User: The target is an ArsR family transcriptional regulator from Thermoprotei.

Target sequence: MTSNIKKDFIERVLSSPGRYRVLKYLLINGGGNINKISRELDLSYSLVKKYLEEMISVGIVEEIRLGRTRYFTPVWTDPRLRILKELIDSEREE

Starting antibody Fv, numbered sequentially along each chain: VH: QVQLQESGPGLVKPSQTLSLTCTVSAYSITSYNYWNWIRQHPGKGLEWIGYIFYTGSTDYNPSLKSRVTISRDTSKNQFSLKLSSVTAADTAVYYCARRRHSFLLSSWGQGTTLTVSS VL: DIQMTQSPSSLSASVGDRVTITCRASQNIKYNLAWYQQKPGKVPKPLIYSASLLASGVPSRFSGSGSGTDFTLTISSLQPEDVATYFCHQNFLGLHTFGAGTKLELK

This is the structural model for those sequences.
């Protein structure tokens, strides 16, 4: 059940520009908070929140609290996130 | 490959605003990257000043934030640093640098020396 | 604010020696740490990223280890061309901090 949900969600993320941009942001920065992700990616707060909540529900993102701020970080124990990060890190310049 | 080149004055008087420009070639500054300013004081370590993201969003070192503005001119493929109210403590070599991913500042300019002196 | 405490501030070693340089972060940064080499009169050059991954073109005598708050750069057998200042660097959650540097000299 959980593995099938993660597989299906990863496929949907790769076909969704908005979700992909949020996940990529977390992978290359080690995490982020909703306000900073929203500002830097020029996505609405509600959309970023929705995408992060989806990623938490399928277990590829976790939330941590640092003081009053909610931070979201990749779950690096998921091997598909490591593979995705390696692909991102290996992209050539255009 | 991507190349970065700093330009600006070599000498600035105290209380003035330092203004530096980084010209980027072989890569568009509107493509996914962080465009950074970093400085190195004489005989000392490196200090991150701030960045402009490819979307135009900026972030700054909290210790400098009140005096720093980073901006860009996408038509010239340049990004710039303004540091206000300079003192002798701002004397340093100033670098522009690119981070694409993996936390690595992979491409650096040659650096430009700025001296703050009366 | 994440502070990086780098040690030692300087050291001298002989060719062939194993050299170890450390950095400690003021809070958990997982493995979001890089190492840079700066030779006199040159720009900093990346060595290690993600705590332990070699940057392109870096000799295999360089290695990095650690996670969380404690990180180590190791040169397994010092060469004369390794005379440089070494910096650690973190950017966990998008904020950048460098260590104060370690100046490495030959005896």
């Amino acid at each position: 059940m959980t593995s099938n949900i993660k597989k299906d969600f990863i496929e949907r993320v790769l076909s969704s520009p908005g979700r992909y941009r949020v996940l990529k942001y977390l992978l290359i920065n080690g995490g982020g908070n909703i306000n900073k992700i929203s500002r830097e990616l020029d996505l609405s707060y509600s959309l970023v929140k929705k995408y992060l909540e989806e990623m938490i529900s399928v277990g590829i993102v976790e939330e941590i609290r640092l003081g009053r701020t909610r931070y979201f970080t990749p779950v690096w124990t998921d091997p598909r996130l490591r593979i995705l990060k390696e692909l991102i890190d290996s992209e050539r310049e255009e | 490959q991507v190349q970065l080149q700093e330009s600006g004055p070599g000498l600035v008087k105290p209380s003035q605003t330092l203004s530096l420009t980084c010209t980027v070639s072989a890569y568009s500054i509107t493509s996914y990257n962080y465009w950074n300013w970093i400085r190195q004081h004489p005989g000392k370590g490196l200090e991150w000043i701030g960045y402009i993201f490819y979307t135009g969003s900026t972030d700054y070192n909290p210790s400098l934030k009140s005096r720093v503005t980073i901006s860009r001119d996408t038509s010239k493929n340049q990004f710039s640093l303004k540091l206000s109210s300079v003192t002798a403590a701002d004397t340093a070599v100033y670098y522009c640098a690119r981070r694409r991913h993996s936390f690595l500042l992979s491409s650096w300019g040659q650096g430009t020396t700025l001296t703050v002196s009366s | 604010d994440i502070q990086m405490t780098q040690s030692p501030s300087s050291l001298s070693a002989s060719v062939g020696d194993r050299v170890t340089i450390t950095c400690r972060a003021s809070q958990n940064i997982k493995y979001n740490l890089a190492w840079y080499q700066q030779k006199p009169g040159k720009v900093p050059k990346p060595l290690i990223y993600s705590a332990s991954l070699l940057a392109s073109g870096v000799p295999s005598r360089f290695s990095g280890s650690g996670s969380g708050t404690d990180f180590t750069l190791t040169i397994s057998s010092l060469q004369p061309e390794d005379v440089a200042t070494y910096f650690c660097h973190q950017n966990f959650l998008g904020l950048h901090t460098f260590g104060a540097g370690t100046k490495l000299e030959l005896k």

Model: Every structure and binding effect here is a model prediction, not an experimental finding.

User: Would VH phenylalanine 53 to arginine likely compromise the binder's hold on the target?

Model: Yes, likely severely. VH Phe53 rests against target Glu40. Arginine might seem a natural partner for that acid, but the candidate has no reliable pose, so its contacts cannot explain the result.

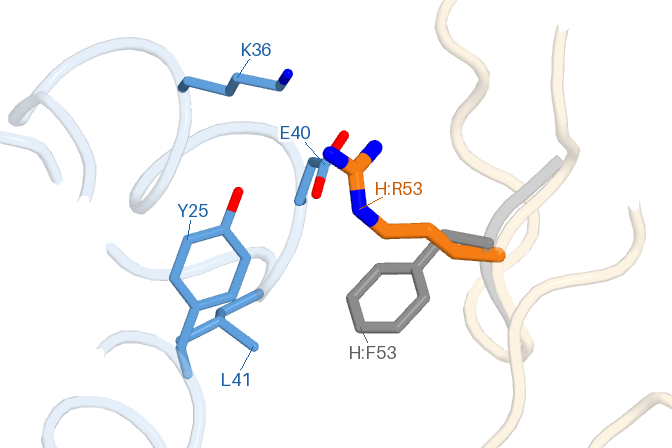
VH phenylalanine 53 to arginine, overlaid on the earlier pose near target Tyr25, Lys36, Glu40 and Leu41, with old side chain gray, new orange and target blue. Throughout, dashed lines are the polar contacts of just the one model drawn; the discussion ignores those that don't recur across predictions.

User: Does VL lysine 30 to asparagine, with VL asparagine 32 to glutamine, hurt binding?

Model: No, the pair is predicted to help. Both original CDR-L1 residues only graze the target. Now VL Asn30 lies against target Trp76, and the longer VL Gln32 reaches the backbone of target Asn29 with a hydrogen bond. Either could be responsible, and this candidate becomes the parent sequence.

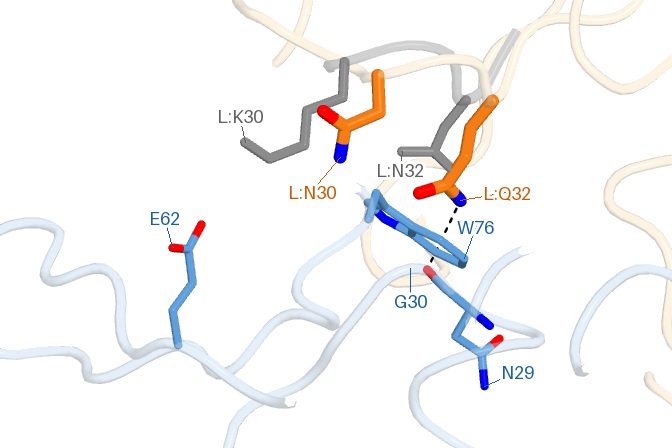
VL lysine 30 to asparagine and asparagine 32 to glutamine, with target Asn29, Gly30, Glu62 and Trp76.

User: Would a candidate with VH tyrosine 32 to phenylalanine, VL asparagine 30 to proline, VL glycine 94 to lysine and VL leucine 95 to isoleucine bind less well than the parent sequence?

Model: Yes, far less well in the prediction. VH Phe32 still meets target Lys24 and Ile28, and VL 95 stays out of contact. However, VL Pro30 trades target Trp76 for Ile64, VL Lys94 brings positive charge near target Arg39, and VL Leu93 loses its backbone bond to target Asn29. Repulsion and altered loop shape may both contribute.

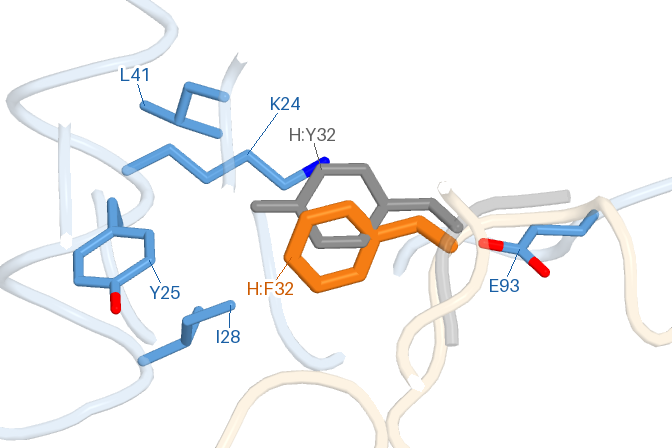
VH tyrosine 32 to phenylalanine, with target Lys24, Tyr25 and Ile28.

User: Would VL glycine 94 to asparagine likely weaken the hold?

Model: Unlikely; it probably stays the same. The glycine in CDR-L3 brushes target Asn29 and Lys36, while asparagine hydrogen-bonds to target Tyr25. Losses elsewhere, including the bond from VH His101 to target Lys24, may offset that gain. The mutation is not kept.

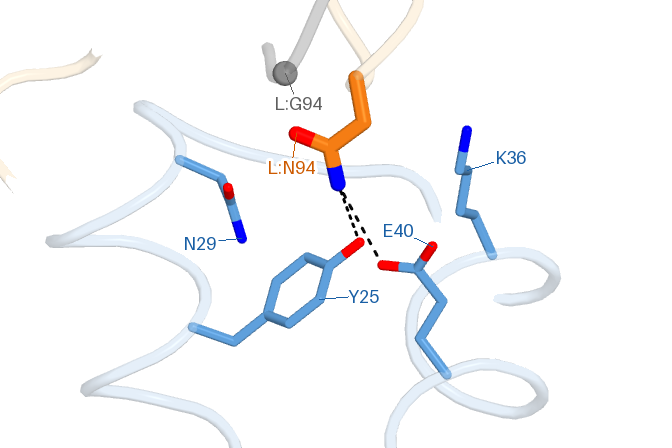
VL glycine 94 to asparagine, with target Tyr25, Asn29, Lys36 and Glu40.

User: Does VH phenylalanine 53 to tryptophan hurt binding?

Model: Yes, predicted binding suffers badly. The larger ring adds target Tyr25 and Leu41 to the Glu40 contact, but VH Tyr34 loses its hold on target Asn29 and Glu40. The extra bulk seems to disturb its neighbors.

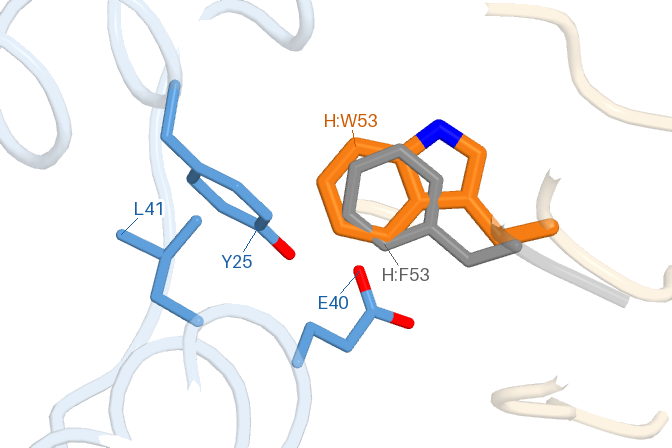
VH phenylalanine 53 to tryptophan, with target Tyr25, Glu40 and Leu41.

User: Would the VH tyrosine 51 to histidine candidate bind less well than the parent sequence?

Model: Yes, it is expected to bind far less well. This CDR-H2 tyrosine lies against target Glu40 and hydrogen-bonds to both it and Lys36. Histidine only skims Glu40, and is probably too short to bridge the pair.

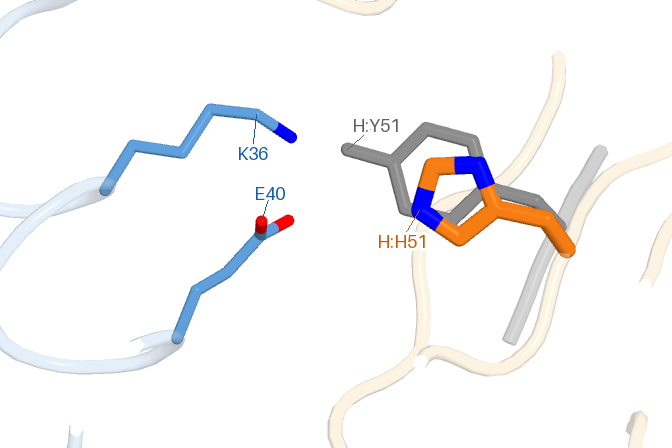
VH tyrosine 51 to histidine, with target Lys36 and Glu40.

User: Would combining VH tyrosine 32 to arginine, VH threonine 55 to valine, VH histidine 101 to tryptophan and VL leucine 93 to tyrosine likely compromise the hold?

Model: Yes, likely by a lot, and the pose shifts. VH Arg32 replaces ring contacts with a like charge beside target Lys24. VH Val55 lacks the hydroxyl that bonded to the target Glu40 backbone. VH Trp101 touches target Lys85 and Asp89 but forfeits histidine's hydrogen bonds, and VL Tyr93 loses the backbone bond to target Asn29. No single mutation can be blamed.

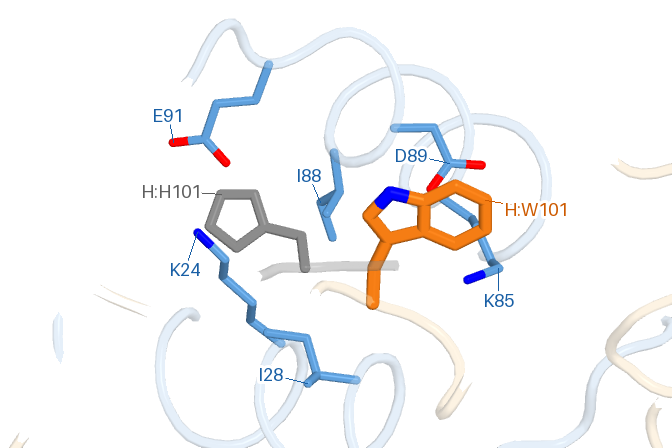
VH histidine 101 to tryptophan, with target Lys24, Lys85, Ile88 and Asp89.

User: Does VH tyrosine 51 to histidine, paired with VL leucine 93 to phenylalanine, hurt binding?

Model: Yes, the predicted loss is large. VL Phe93 keeps leucine's contacts and adds target Leu66 and Lys36. VH His51 bonds to target Glu40 here but still misses Lys36. Since histidine alone fares similarly, it is the likelier cause.

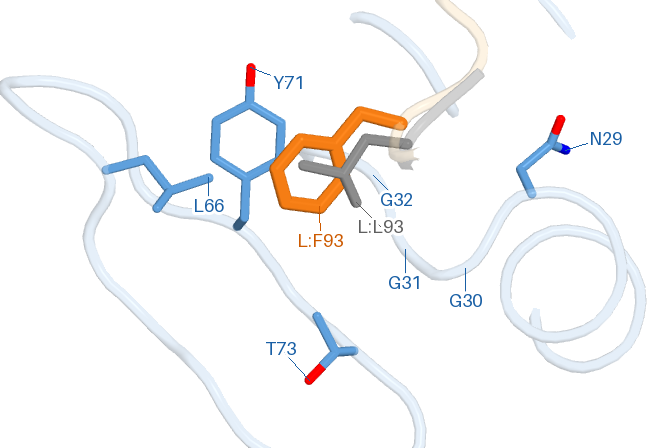
VL leucine 93 to phenylalanine, with target Asn29, Gly31, Leu66 and Tyr71.

User: Would a candidate with VH arginine 100 to tyrosine, VH leucine 104 to tyrosine, VL tyrosine 31 to phenylalanine and VL glycine 94 to asparagine bind less well than the parent sequence?

Model: No, it is predicted to bind better. VH Tyr100 gives up a bond to the target Glu91 backbone and lies along Arg92 and Glu93, while VH 104 makes no lasting contact either way. VL Phe31 stays on target Trp76 and rests against Arg82 instead of hydrogen-bonding to it. VL Asn94 now bonds to target Asn29, though alone this mutation changes little. Credit belongs to the set, which becomes the parent sequence.

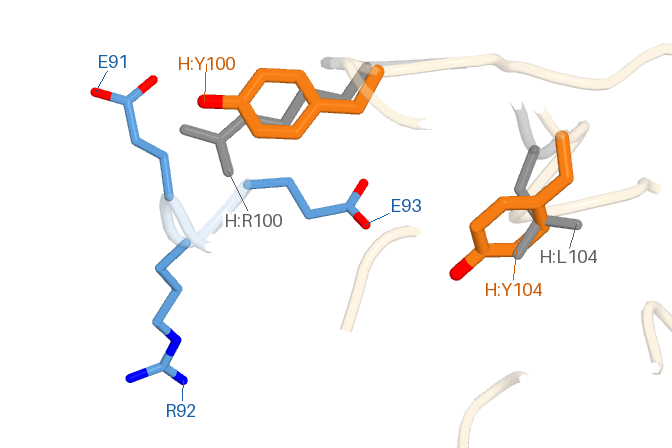
VH arginine 100 to tyrosine and leucine 104 to tyrosine, with target Glu91, Arg92 and Glu93.

User: Would VH tyrosine 100 to tryptophan, VH phenylalanine 103 to alanine, VL phenylalanine 31 to leucine and VL serine 50 to asparagine together loosen the hold?

Model: Unlikely; the modelled hold is about the same. Yet VH Trp100 leaves target Arg92 and Glu93, VH Ala103 largely gives up target Ile28, Asn29 and Lys85, and neither VL residue keeps a stable contact. The pose shifts and VH Asp59 gains a salt bridge to target Arg39, but the contacts do not really explain the tie. The parent sequence stays.

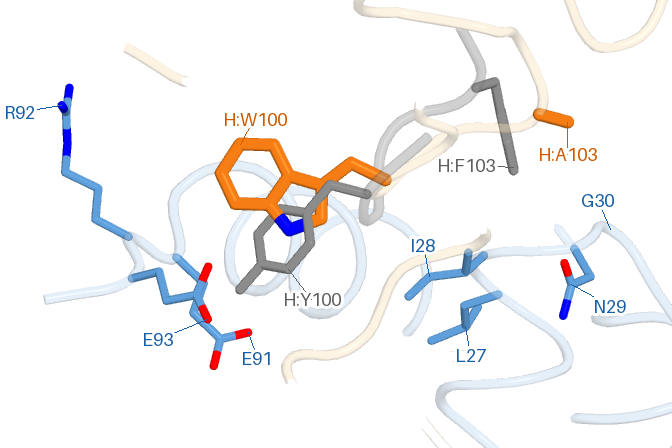
VH phenylalanine 103 to alanine and tyrosine 100 to tryptophan, with target Ile28, Asn29, Glu91 and Glu93.

User: Does VL leucine 53 to arginine hurt binding?

Model: No, predicted binding is essentially unchanged. The CDR-L2 leucine is out of contact, and arginine only brushes target Glu86, apparently too peripheral to matter. It is not kept.

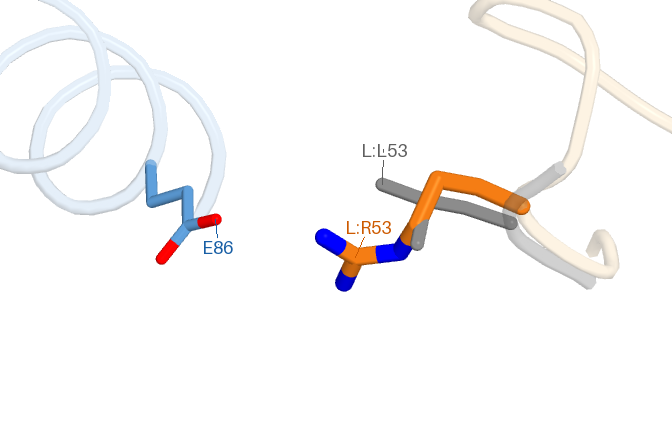
VL leucine 53 to arginine, with target Glu86.

User: Would the VH serine 102 to glutamate candidate bind less well than the parent sequence?

Model: No, it is expected to bind better. Serine scarcely reaches target Lys85 and Asp89, whereas glutamate settles against Asp89, as does neighboring VH His101. Two acids would ordinarily repel, so the gain may come from a better seated CDR-H3. This becomes the parent sequence.

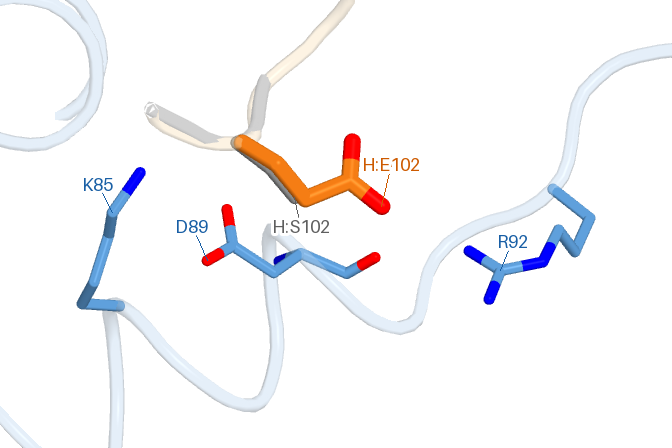
VH serine 102 to glutamate, with target Lys85, Asp89 and Arg92.

User: Would VH tyrosine 27 to phenylalanine, with VL leucine 95 to threonine, likely compromise the hold?

Model: Yes, likely so. VH Phe27 still lies against target Glu93 but has no hydroxyl to bond with it. VL Thr95 loses a faint touch on target Lys36. The missing bond is a plausible cause, though the mutations are not separated.

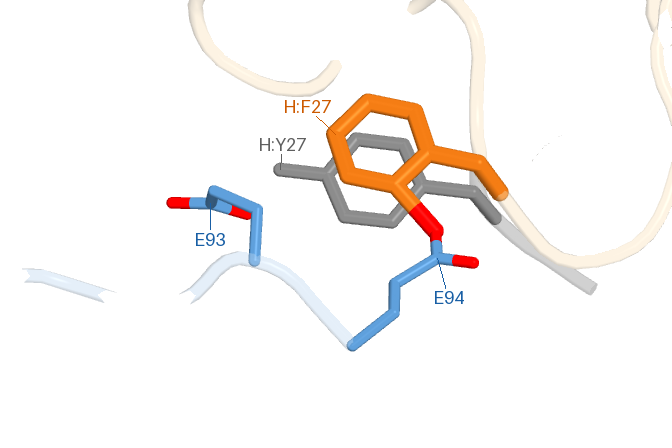
VH tyrosine 27 to phenylalanine, with target Glu93 and Glu94.

User: Does VH phenylalanine 53 to arginine hurt binding in the current parent sequence?

Model: Yes, heavily, according to the prediction. Arginine keeps the contact with target Glu40 and adds a salt bridge, but VH Tyr34 loses its bond to Glu40 and VH Tyr51 its bond to target Lys36. As with tryptophan, a local gain seems to cost the surrounding network.

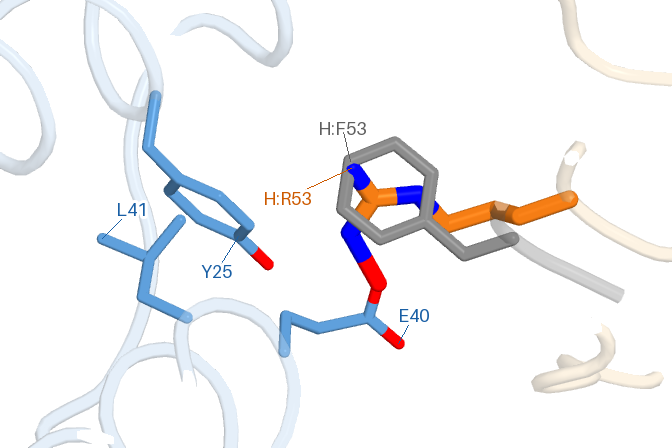
VH phenylalanine 53 to arginine, with target Tyr25, Glu40 and Leu41.

User: Would the VL phenylalanine 31 to proline candidate bind less well than the parent sequence?

Model: Yes, far less well, as modelled. Contacts with target Trp76 and Arg82 vanish, and VL Asn30 also leaves Trp76. The candidate with leucine here loses these too without penalty, albeit among other mutations, so proline's rigid backbone may be the additional problem.

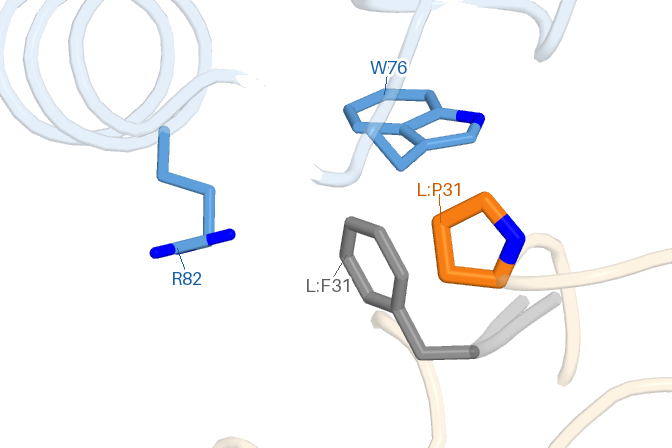
VL phenylalanine 31 to proline, with target Trp76 and Arg82.

User: Would VH tyrosine 100 to phenylalanine likely weaken the hold?

Model: Unlikely; it probably stays the same. Either ring rests against target Glu93, suggesting the hydroxyl is dispensable here. Tyrosine stays.

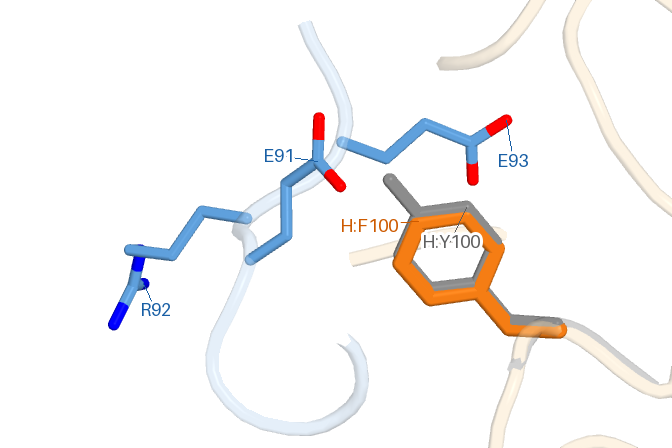
VH tyrosine 100 to phenylalanine, with target Glu91, Arg92 and Glu93.

User: Does VH tyrosine 51 to valine hurt binding?

Model: Yes, it is predicted to hurt. Valine reaches neither target Lys36 nor Glu40, and VH Tyr34 also loses its Glu40 bond. As with histidine, the tyrosine's reach and hydroxyl seem to be missed.

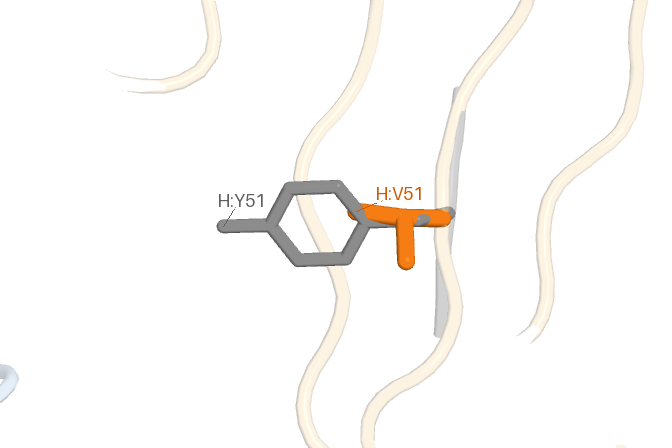
VH tyrosine 51 to valine, with the old binder overlaid on the new pose and no target residue near enough to draw.

User: Would the VH serine 31 to histidine candidate bind less well than the parent sequence?

Model: Yes, it is expected to bind less well. Serine only grazes target Glu93, and histidine makes no lasting contact. The effect may be indirect, since VH His101 loses its bond to target Lys24 and VH Glu102 leaves target Asp89.

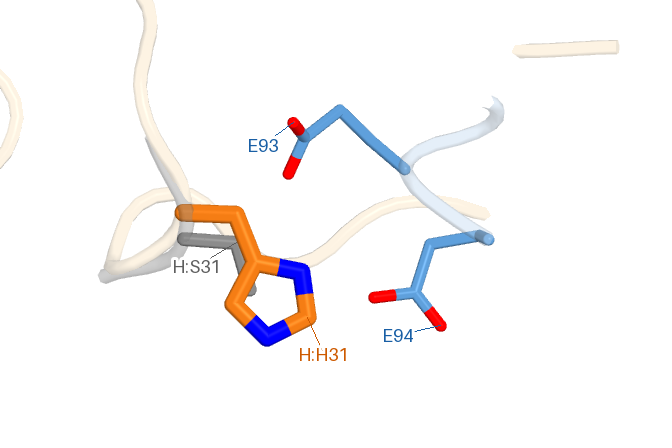
VH serine 31 to histidine, with target Glu93 and Glu94.

User: Which design is best overall, and what does this target want from a binder?

Model: The best is the candidate that introduces VH Glu102, which also carries VH Tyr100 and Tyr104 and VL Asn30, Phe31, Gln32 and Asn94. It is predicted to bind far better than the start, with a confidently modelled interface.

Final sequence: VH: QVQLQESGPGLVKPSQTLSLTCTVSAYSITSYNYWNWIRQHPGKGLEWIGYIFYTGSTDYNPSLKSRVTISRDTSKNQFSLKLSSVTAADTAVYYCARRYHEFYLSSWGQGTTLTVSS VL: DIQMTQSPSSLSASVGDRVTITCRASQNINFQLAWYQQKPGKVPKPLIYSASLLASGVPSRFSGSGSGTDFTLTISSLQPEDVATYFCHQNFLNLHTFGAGTKLELK

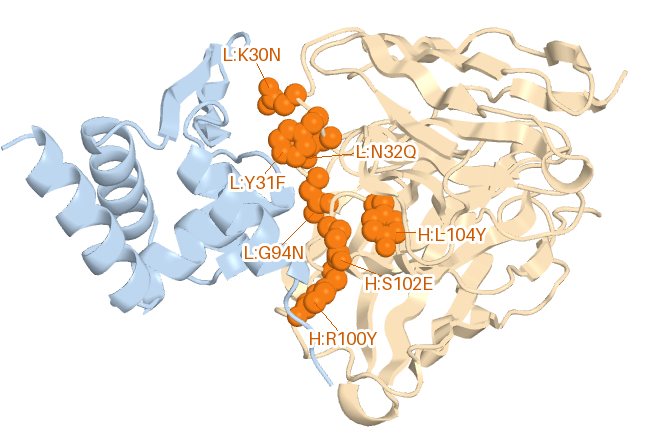
The final complex, with target pale blue, binder pale orange and side chains that differ from the start as orange spheres.

Around target Lys36 and Glu40, the predictions favor an intact network: hydrogen-bonding tyrosines at VH 34 and 51, phenylalanine at VH 53, threonine at VH 55 and aspartate at VH 59. Target Asn29 draws polar partners, including VH Arg99, VL Gln32 and the VL Leu93 backbone, with VL Asn94 alongside.

Along target Lys24, Ile28 and the Lys85 to Asp89 helix, the favored designs keep VH Tyr32 and His101 and add VH Glu102. Target Glu93 suits tyrosine at VH 27 and either tyrosine or phenylalanine at VH 100, while target Trp76 accepts VL Asn30 and Phe31.

The predictions disfavor shorter side chains at VH 51, arginine or tryptophan at VH 53, histidine at VH 31 and proline at VL 31. Positive charges beside target Lys24 or Arg39 also look risky, though they appear only in combinations. Above all, a new contact seems worth little when it displaces established hydrogen bonds.